# Side-chain replacements in a nanobody against a Bacteroidia plasmid stabilization protein

The target is a plasmid stabilization protein from Bacteroidia.

Target sequence: MSYPVRYSTRAYTEYEEILEYVFENFGANVAAKIDRYFEEMIDHIAVNPYLYPYSNKKKNLRRCVISSQTTLYYRFNGEYVELASFRGNRMNPETLSL

The site combines an N-terminal strand, which carries V5, R6 and Y7, with a helical surface running from T9 to D43. That surface offers nonpolar and aromatic side chains such as Y12, L19 and F23, along with the acidic E16, E20, D35 and E39 and the basic R36.

The binder is a nanobody (VHH) with this starting sequence: QVQLVESGGGLVQAGGSLRLSCAVSGRTFSLKYVGWFRQAPGKEREFVAGIHAKLGFTYVADSAKGRFTISRDNAKNSVYLQMDSLKPEDTALYYCAAQDGLEVRLVDSVEAYDYWGQGTQVTVSS

Modelled complex:
Amino acid sequence: MSYPVRYSTRAYTEYEEILEYVFENFGANVAAKIDRYFEEMIDHIAVNPYLYPYSNKKKNLRRCVISSQTTLYYRFNGEYVELASFRGNRMNPETLSL
Amino acid sequence: QVQLVESGGGLVQAGGSLRLSCAVSGRTFSLKYVGWFRQAPGKEREFVAGIHAKLGFTYVADSAKGRFTISRDNAKNSVYLQMDSLKPEDTALYYCAAQDGLEVRLVDSVEAYDYWGQGTQVTVSS
């Protein structure tokens, strides 16, 4: 049993950019593995949206370090999970505009 | 608003090859995956192979690895399943399917596919 998961427009664009970067620099096999891995990690959030802590409780924003290089920000409203942003771990979280 | 039309099915001897085609039309810009599934009589529909619609990287089920290859031709808006070293257990109705990218869903989950073709029969004789 799991909740629906939806991309925000921003998260969709950022995820596509990550896959494109991986494809261009590491090839199709690595891109497919990363895509599968991210989908599996997001499925864990779909099963338990409370799994990861708030990064900003006032904005209902939770933070998952989904890989060594990428952090996923998401919201849960009791009905579905919204993926808010995928960000590189080297980026300053305080510049995140959500 | 997405139509999928399979072709290329038929009867082939074990060890032979066959190439399935799937013509994809309609509002295709939001598709994430195009995949091939198969259903043998009395069995559930199972994933065979999938391709990322935009980037073209692929997924192949363990039962088909090394024997089946999925590819695409963007100029013809078509996806292909090349099937080599066919076995009698590959006999099934083969479906082309497409997954909308608006929700996060797994490439190999039948429930994750929104659009389906009518299927093309593959029969492998021993």

All structures and binding effects described here are computed, and none is measured. Numbering is sequential along each chain and follows no antibody scheme. Each mutant is built from, and compared with, the best design so far, called the template.

## The helical surface and the loops around it

The first mutant combines F57R and Y59H in CDR2. Binder F57 rests on target L19, A28, A31, A32 and D35, while binder Y59 touches A32 and hydrogen-bonds to D35. What the pair produces is weaker predicted binding, and the template stays. The mutant cannot be placed reliably, but a charged arginine plausibly suits this largely nonpolar patch poorly.

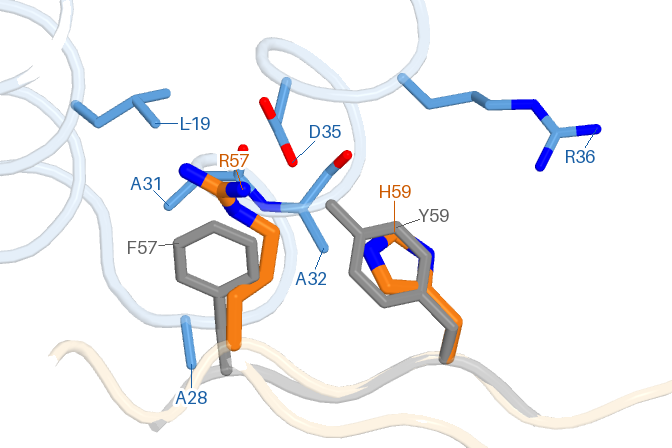
F57R and Y59H, laid onto the template's pose, with old side chains gray, new ones orange, and target L19, A28, A31, A32, D35 and R36 blue. Dashes in these pictures mark polar contacts in a single prediction; only those that persist from model to model count as bonds in the text.

Next come Y33T in CDR1 and G101F in CDR3. Binder Y33 hydrogen-bonds to target D35 and E39, whereas G101 only grazes target Y7 and Y12. The binder with both replacements is predicted to roughly match the template and is not adopted. T33 has no stable contact, and F101 lies against target Y12, so a loss and a gain may cancel.

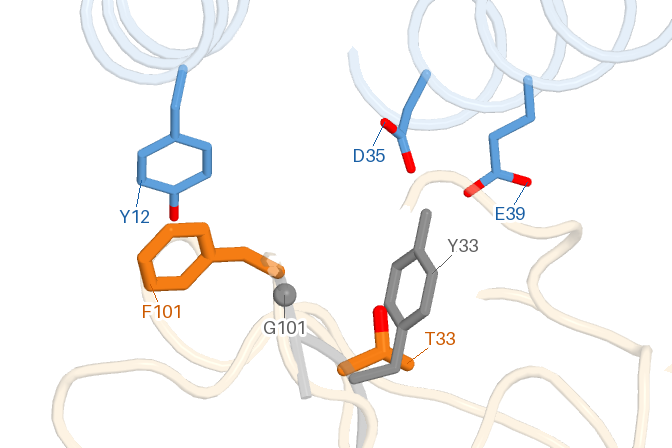
Y33T and G101F with target Y12, D35 and E39.

F57E alters the ring on the nonpolar patch, and R105Y alters a CDR3 residue that just reaches target E39. In this mutant, the binder's modelled hold on the target is weaker, so neither is kept. No dependable pose emerges, though the result again fits a cost for putting charge at binder position 57.

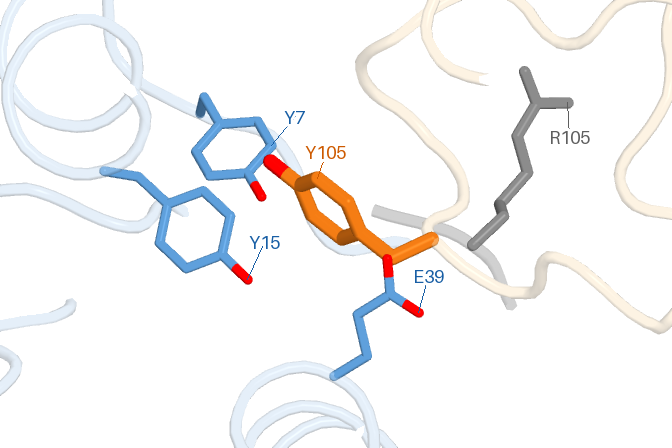
R105Y, laid onto the template's pose, with target Y7, Y15 and E39.

Y59T alone removes the binder tyrosine that contacts target A32 and D35. With Y59T, the predicted association seems to deteriorate, and the tyrosine stays. The new contacts are uncertain, but threonine is probably too short to reach the same partners.

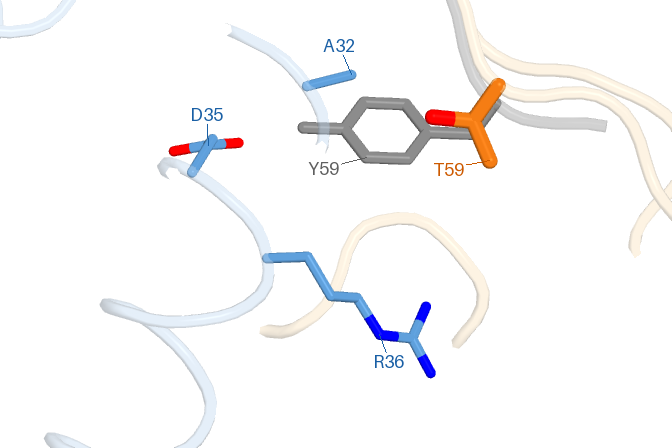
Y59T with target A32, D35 and R36.

D108S replaces the CDR3 aspartate that forms a salt bridge with target R36. What it produces is weaker computed binding, and it is dropped. Although the pose is unresolved, loss of the charge pair is the likely cause.

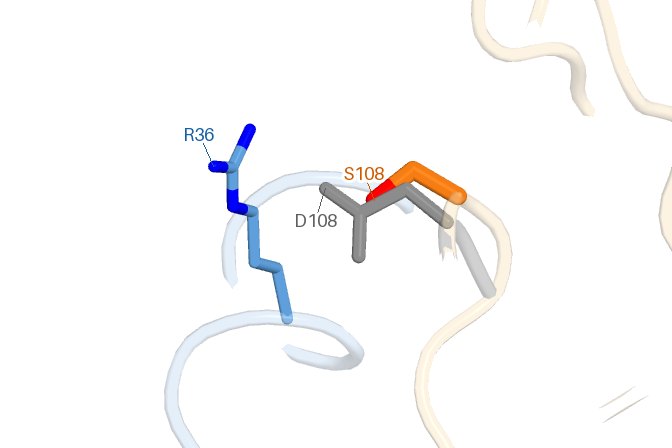
D108S with target R36.

## CDR3 between the strand and the helices

V104A and V107R are made together. Binder V104 forms a backbone hydrogen bond with target V5 and touches V5, Y7 and I42, while binder V107 only brushes target R36 and E39. The binder with this pair is predicted to outbind the template and takes its place. A104 keeps the backbone bond and the contacts with V5 and Y7. R107 gains a salt bridge and a backbone hydrogen bond to target E39, despite lying near the like-charged R36. That pairing may explain the gain, but the replacements are not tested separately.

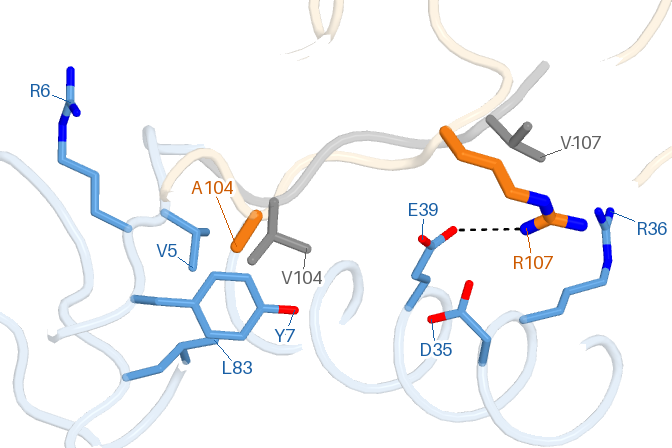
V104A and V107R with target V5, R6, Y7, D35, R36 and E39.

G101I adds a branched side chain where the binder's glycine scarcely meets target Y7 and Y12. In the G101I mutant, the predicted hold on the target is stronger, and the replacement is carried forward. I101 settles against target Y12, and target R6 gains a salt bridge from binder D100 and a contact from A104. Covering the tyrosine ring probably helps, as may stiffening the loop.

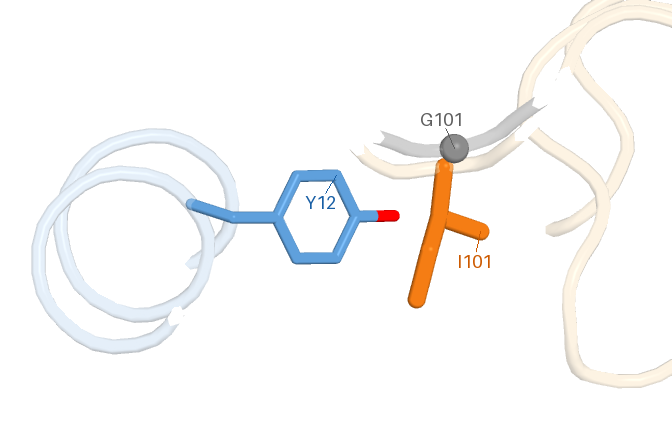
G101I with target Y12.

L102R changes the neighboring binder leucine, which leans on target Y12 and pairs its backbone with target Y7. With L102R, the computed association seems to worsen, so leucine is retained. The backbone bond survives, but the Y12 contact goes, as does that between binder A104 and target R6. A salt bridge gained between binder K54 and target E16 apparently cannot make up for the lost packing.

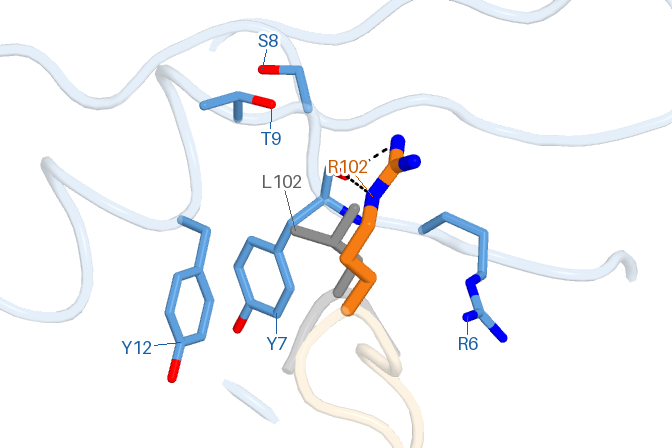
L102R with target R6, Y7, S8, T9 and Y12.

E103W and A104I enlarge the binder along the strand, where E103 forms a salt bridge with target R6 and A104 touches target V5, R6 and Y7. What they produce is far weaker predicted binding, and both are discarded. W103 spreads over target P4, V5, R6 and Y80, and I104 reaches target I42 and L83. However, target R6 loses its salt bridges, and binder L102 and L106 leave target Y12 and D43, respectively. The added bulk may shift the loop, so new contacts need not mean a better fit.

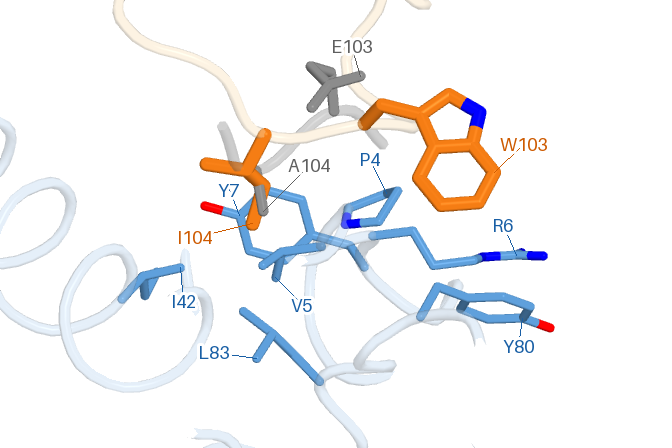
E103W and A104I with target P4, V5, R6, Y7, I42, Y80 and L83.

I101Y puts an aromatic ring in place of the isoleucine on target Y12. The binder with I101Y is expected to perform about as well as the template, which keeps I101. Y101 also lies on Y12, and binder K54 picks up contacts with target E16. Covering Y12 appears to matter more than the exact shape of the cover.

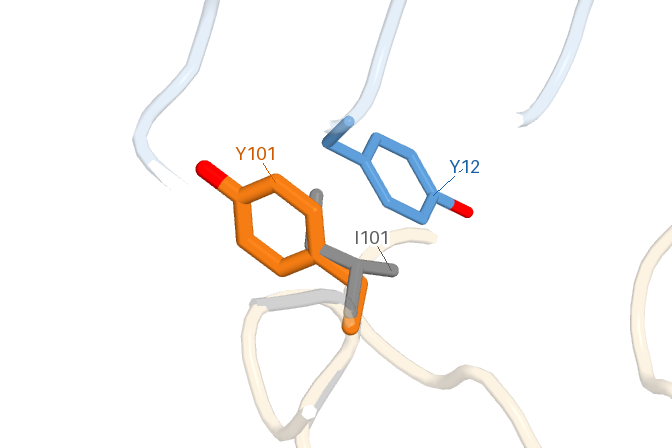
I101Y with target Y12.

## The charged helical residues and the adjoining strand

Y33F removes the binder hydroxyl that bonds to target D35, and R107F removes the arginine that now forms salt bridges with target D35 and E39. In this mutant, the modelled hold is weaker, and the template stands. F33 hardly reaches either acid, while F107 keeps its packing and backbone bond with E39 but has no charge to offer. Binder D100 and L102 also lose contact with target R6 and Y12, respectively. The acidic patch probably prefers polar partners, although the share of each replacement is unknown.

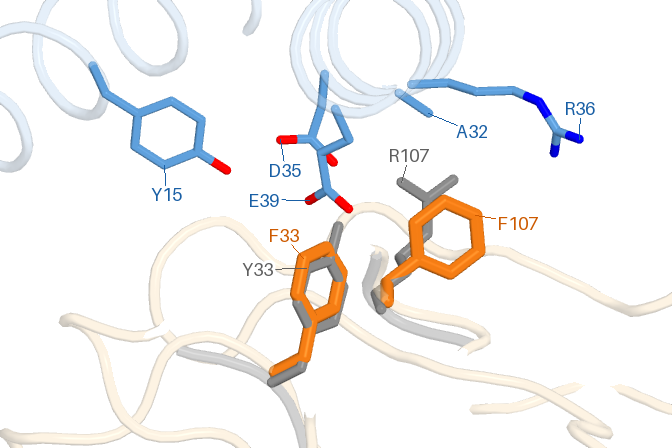
Y33F and R107F with target Y15, A32, D35, R36 and E39.

L55F and D108E act on separate loops. In CDR2, L55 touches target L19, E20 and F23, and in CDR3, D108 pairs with target R36. With these replacements, the predicted association seems to improve, and the mutant becomes the template. F55 sits on L19 and E20, and E108 keeps the R36 bridge while approaching the like-charged target E39. Binder K32 and H52 now engage target Y15, and K54 rests on target E16, although binder F57 and E103 lose their links to target A28 and R6. The replaced residues' own contacts do not explain the gain, which may reflect a small resettling of the interface.

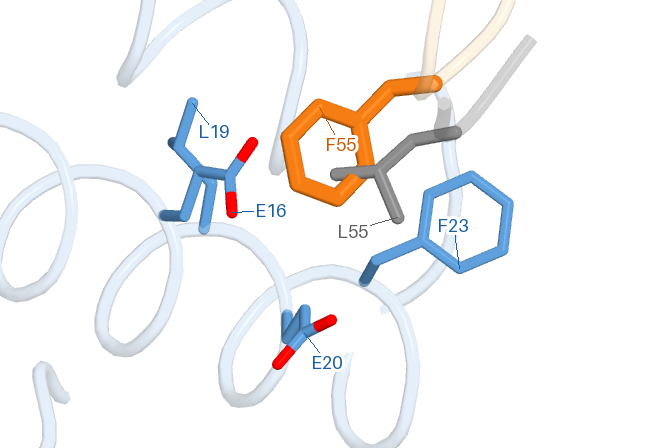
L55F with target E16, L19, E20 and F23.

I101G and A104V restore the starting residues where the binder covers target Y12 and target V5, R6 and Y7. What this reversal produces is far weaker computed binding, and it is rejected. G101 barely reaches Y12, V104 regains target I42, and binder D100 loses its bridge to target R6. This agrees with the earlier benefit of G101I alone, while leaving the valine's part unresolved.

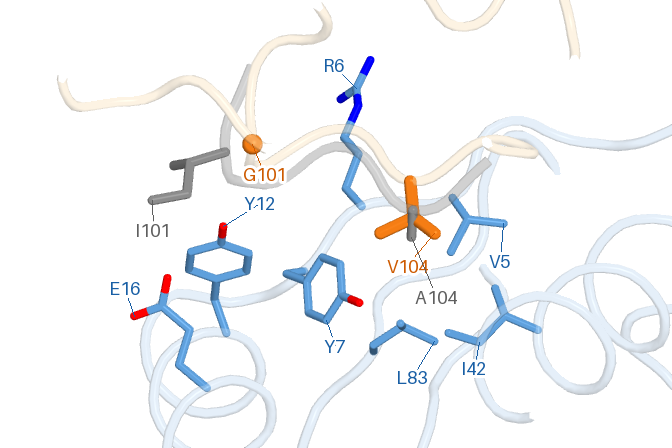
I101G and A104V with target V5, R6, Y7, Y12 and I42.

## Contacts around target Y15 and D35

H52K replaces the CDR2 histidine that hydrogen-bonds to target Y15, and D114N alters a CDR3 residue with no lasting target contact. The binder with both is predicted to be about level with the template, and neither is taken up. K52 forms salt bridges with target D35 and E39, while N114 remains unengaged. Losses elsewhere, including binder K32 against target Y15 and binder L102 against target Y7 and T9, may offset the new bridges.

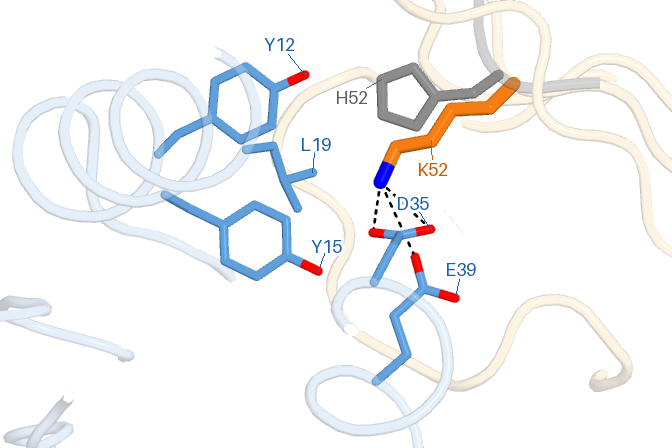
H52K with target Y12, Y15, L19, D35 and E39.

K32L and Y33T change CDR1, where K32 lies against target Y15 and Y33 bonds to target D35. In this mutant, the predicted hold is far weaker, so the template is unchanged. Neither new residue keeps a steady contact, which suggests that the interface depends on this part of CDR1. Y33T was tolerated alongside G101F, but possible compensation there prevents assigning the loss to K32L alone.

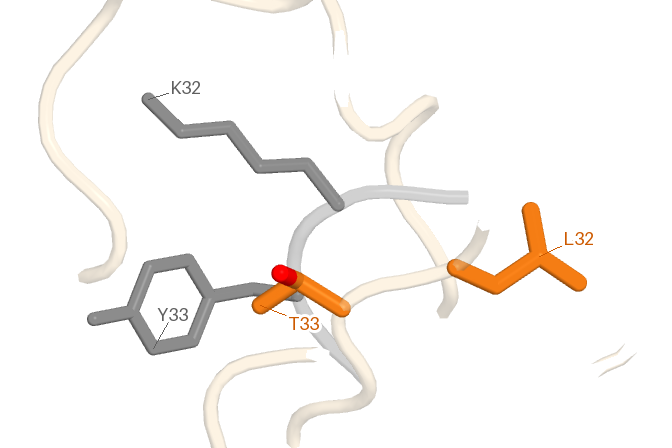
K32L and Y33T, with the template laid onto the new pose and no target residue near enough to draw.

## Across the site, from strand to helices

Y59N replaces a binder tyrosine that by now only skims target R36, and A104P replaces the alanine whose backbone bonds to target V5. With both, the modelled association seems to deteriorate sharply, and neither is retained. N59 remains marginal, and P104 still touches target V5 and Y7 but loses the backbone bond. Proline has no amide hydrogen to donate, so broken strand pairing is a likely cause, though Y59N may contribute.

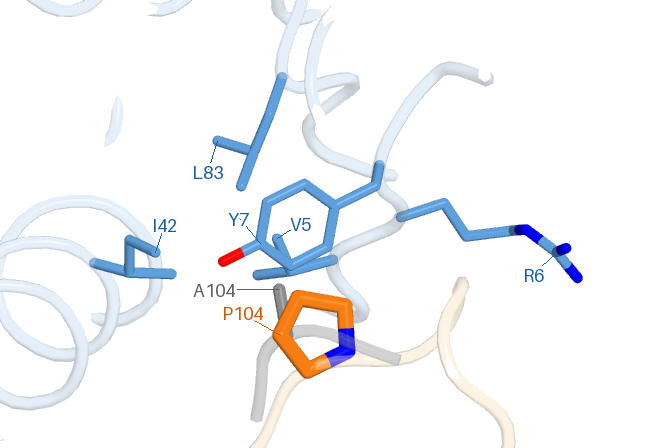
A104P with target V5, R6, Y7, I42 and L83.

H52K is then made alone, again removing the binder's hydrogen bond to target Y15. What it produces is essentially unaltered predicted binding, and histidine stays. K52 again bridges to target D35 and E39, while binder Y33 switches from D35 to E39 and binder K32 leaves Y15. The lysine appears to trade one set of contacts for another, and D114N seems to have mattered little.

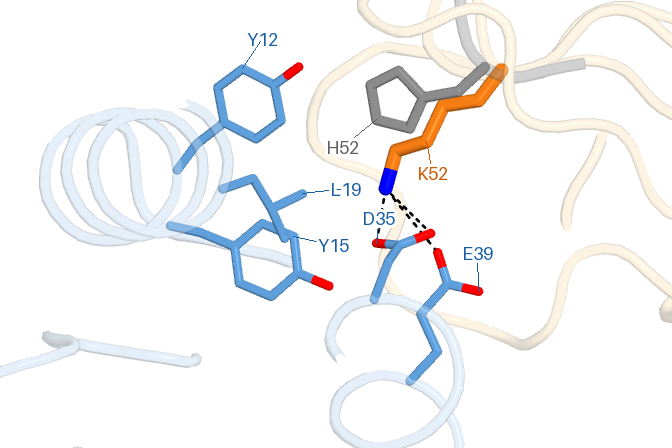
H52K alone with target Y12, Y15, L19, D35 and E39.

F55L and E108S replace the binder ring on target L19 and E20 and the acid paired with target R36. The binder with this pair is predicted to underperform the template and is set aside. L55 regains target F23, S108 makes no stable contact, and binder K32 and H52 release target Y15. The result echoes D108S and points to the lost salt bridge, without excluding a cost from F55L.

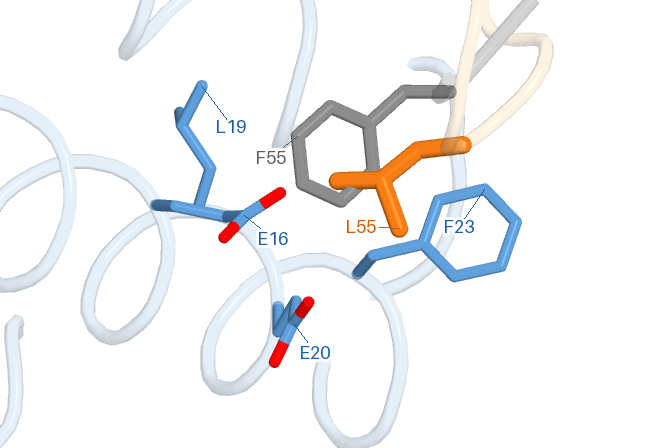
F55L with target E16, L19, E20 and F23.

## The whole interface

The best design carries L55F, G101I, V104A, V107R and D108E. It is predicted to bind far better than the starting nanobody, and its interface is modelled with confidence.

Final sequence: QVQLVESGGGLVQAGGSLRLSCAVSGRTFSLKYVGWFRQAPGKEREFVAGIHAKFGFTYVADSAKGRFTISRDNAKNSVYLQMDSLKPEDTALYYCAAQDILEARLRESVEAYDYWGQGTQVTVSS

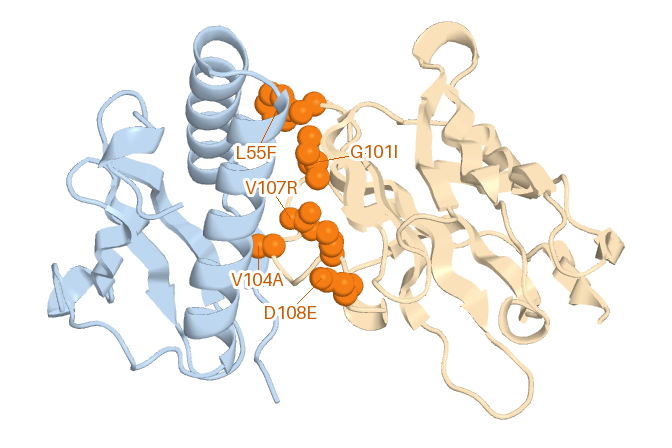
The whole final complex, with the target pale blue, the binder pale orange, and side chains that differ from the start as orange spheres.

Along the strand, the predictions favor a CDR3 whose backbone at positions 102 and 104 pairs with target Y7 and V5, with binder D100 facing target R6. Target Y12 is best covered by leucine at binder position 102 and a sizable side chain, isoleucine or tyrosine, at 101. Alanine is the preferred residue at 104, although it is never varied alone.

On the helices, the predictions favor complementary polar groups: binder Y33 and R107 toward the target's D35 and E39 patch, and an acid at binder position 108 toward target R36. Binder K32 and H52 meet target Y15, and K54 pairs with target E16 and E20. Aromatic rings at binder positions 55 and 57 cover the surface around target L19, F23, A31 and A32, and tyrosine is worth keeping at 59.

The predictions disfavor designs with charge at binder position 57 or 102, glycine at 101, proline at 104, added bulk at 103 and 104 together, or serine at 108. They also disfavor stripping away the CDR1 contacts. Extra salt bridges from position 52 bring no predicted gain, so a new contact is best judged together with those it displaces.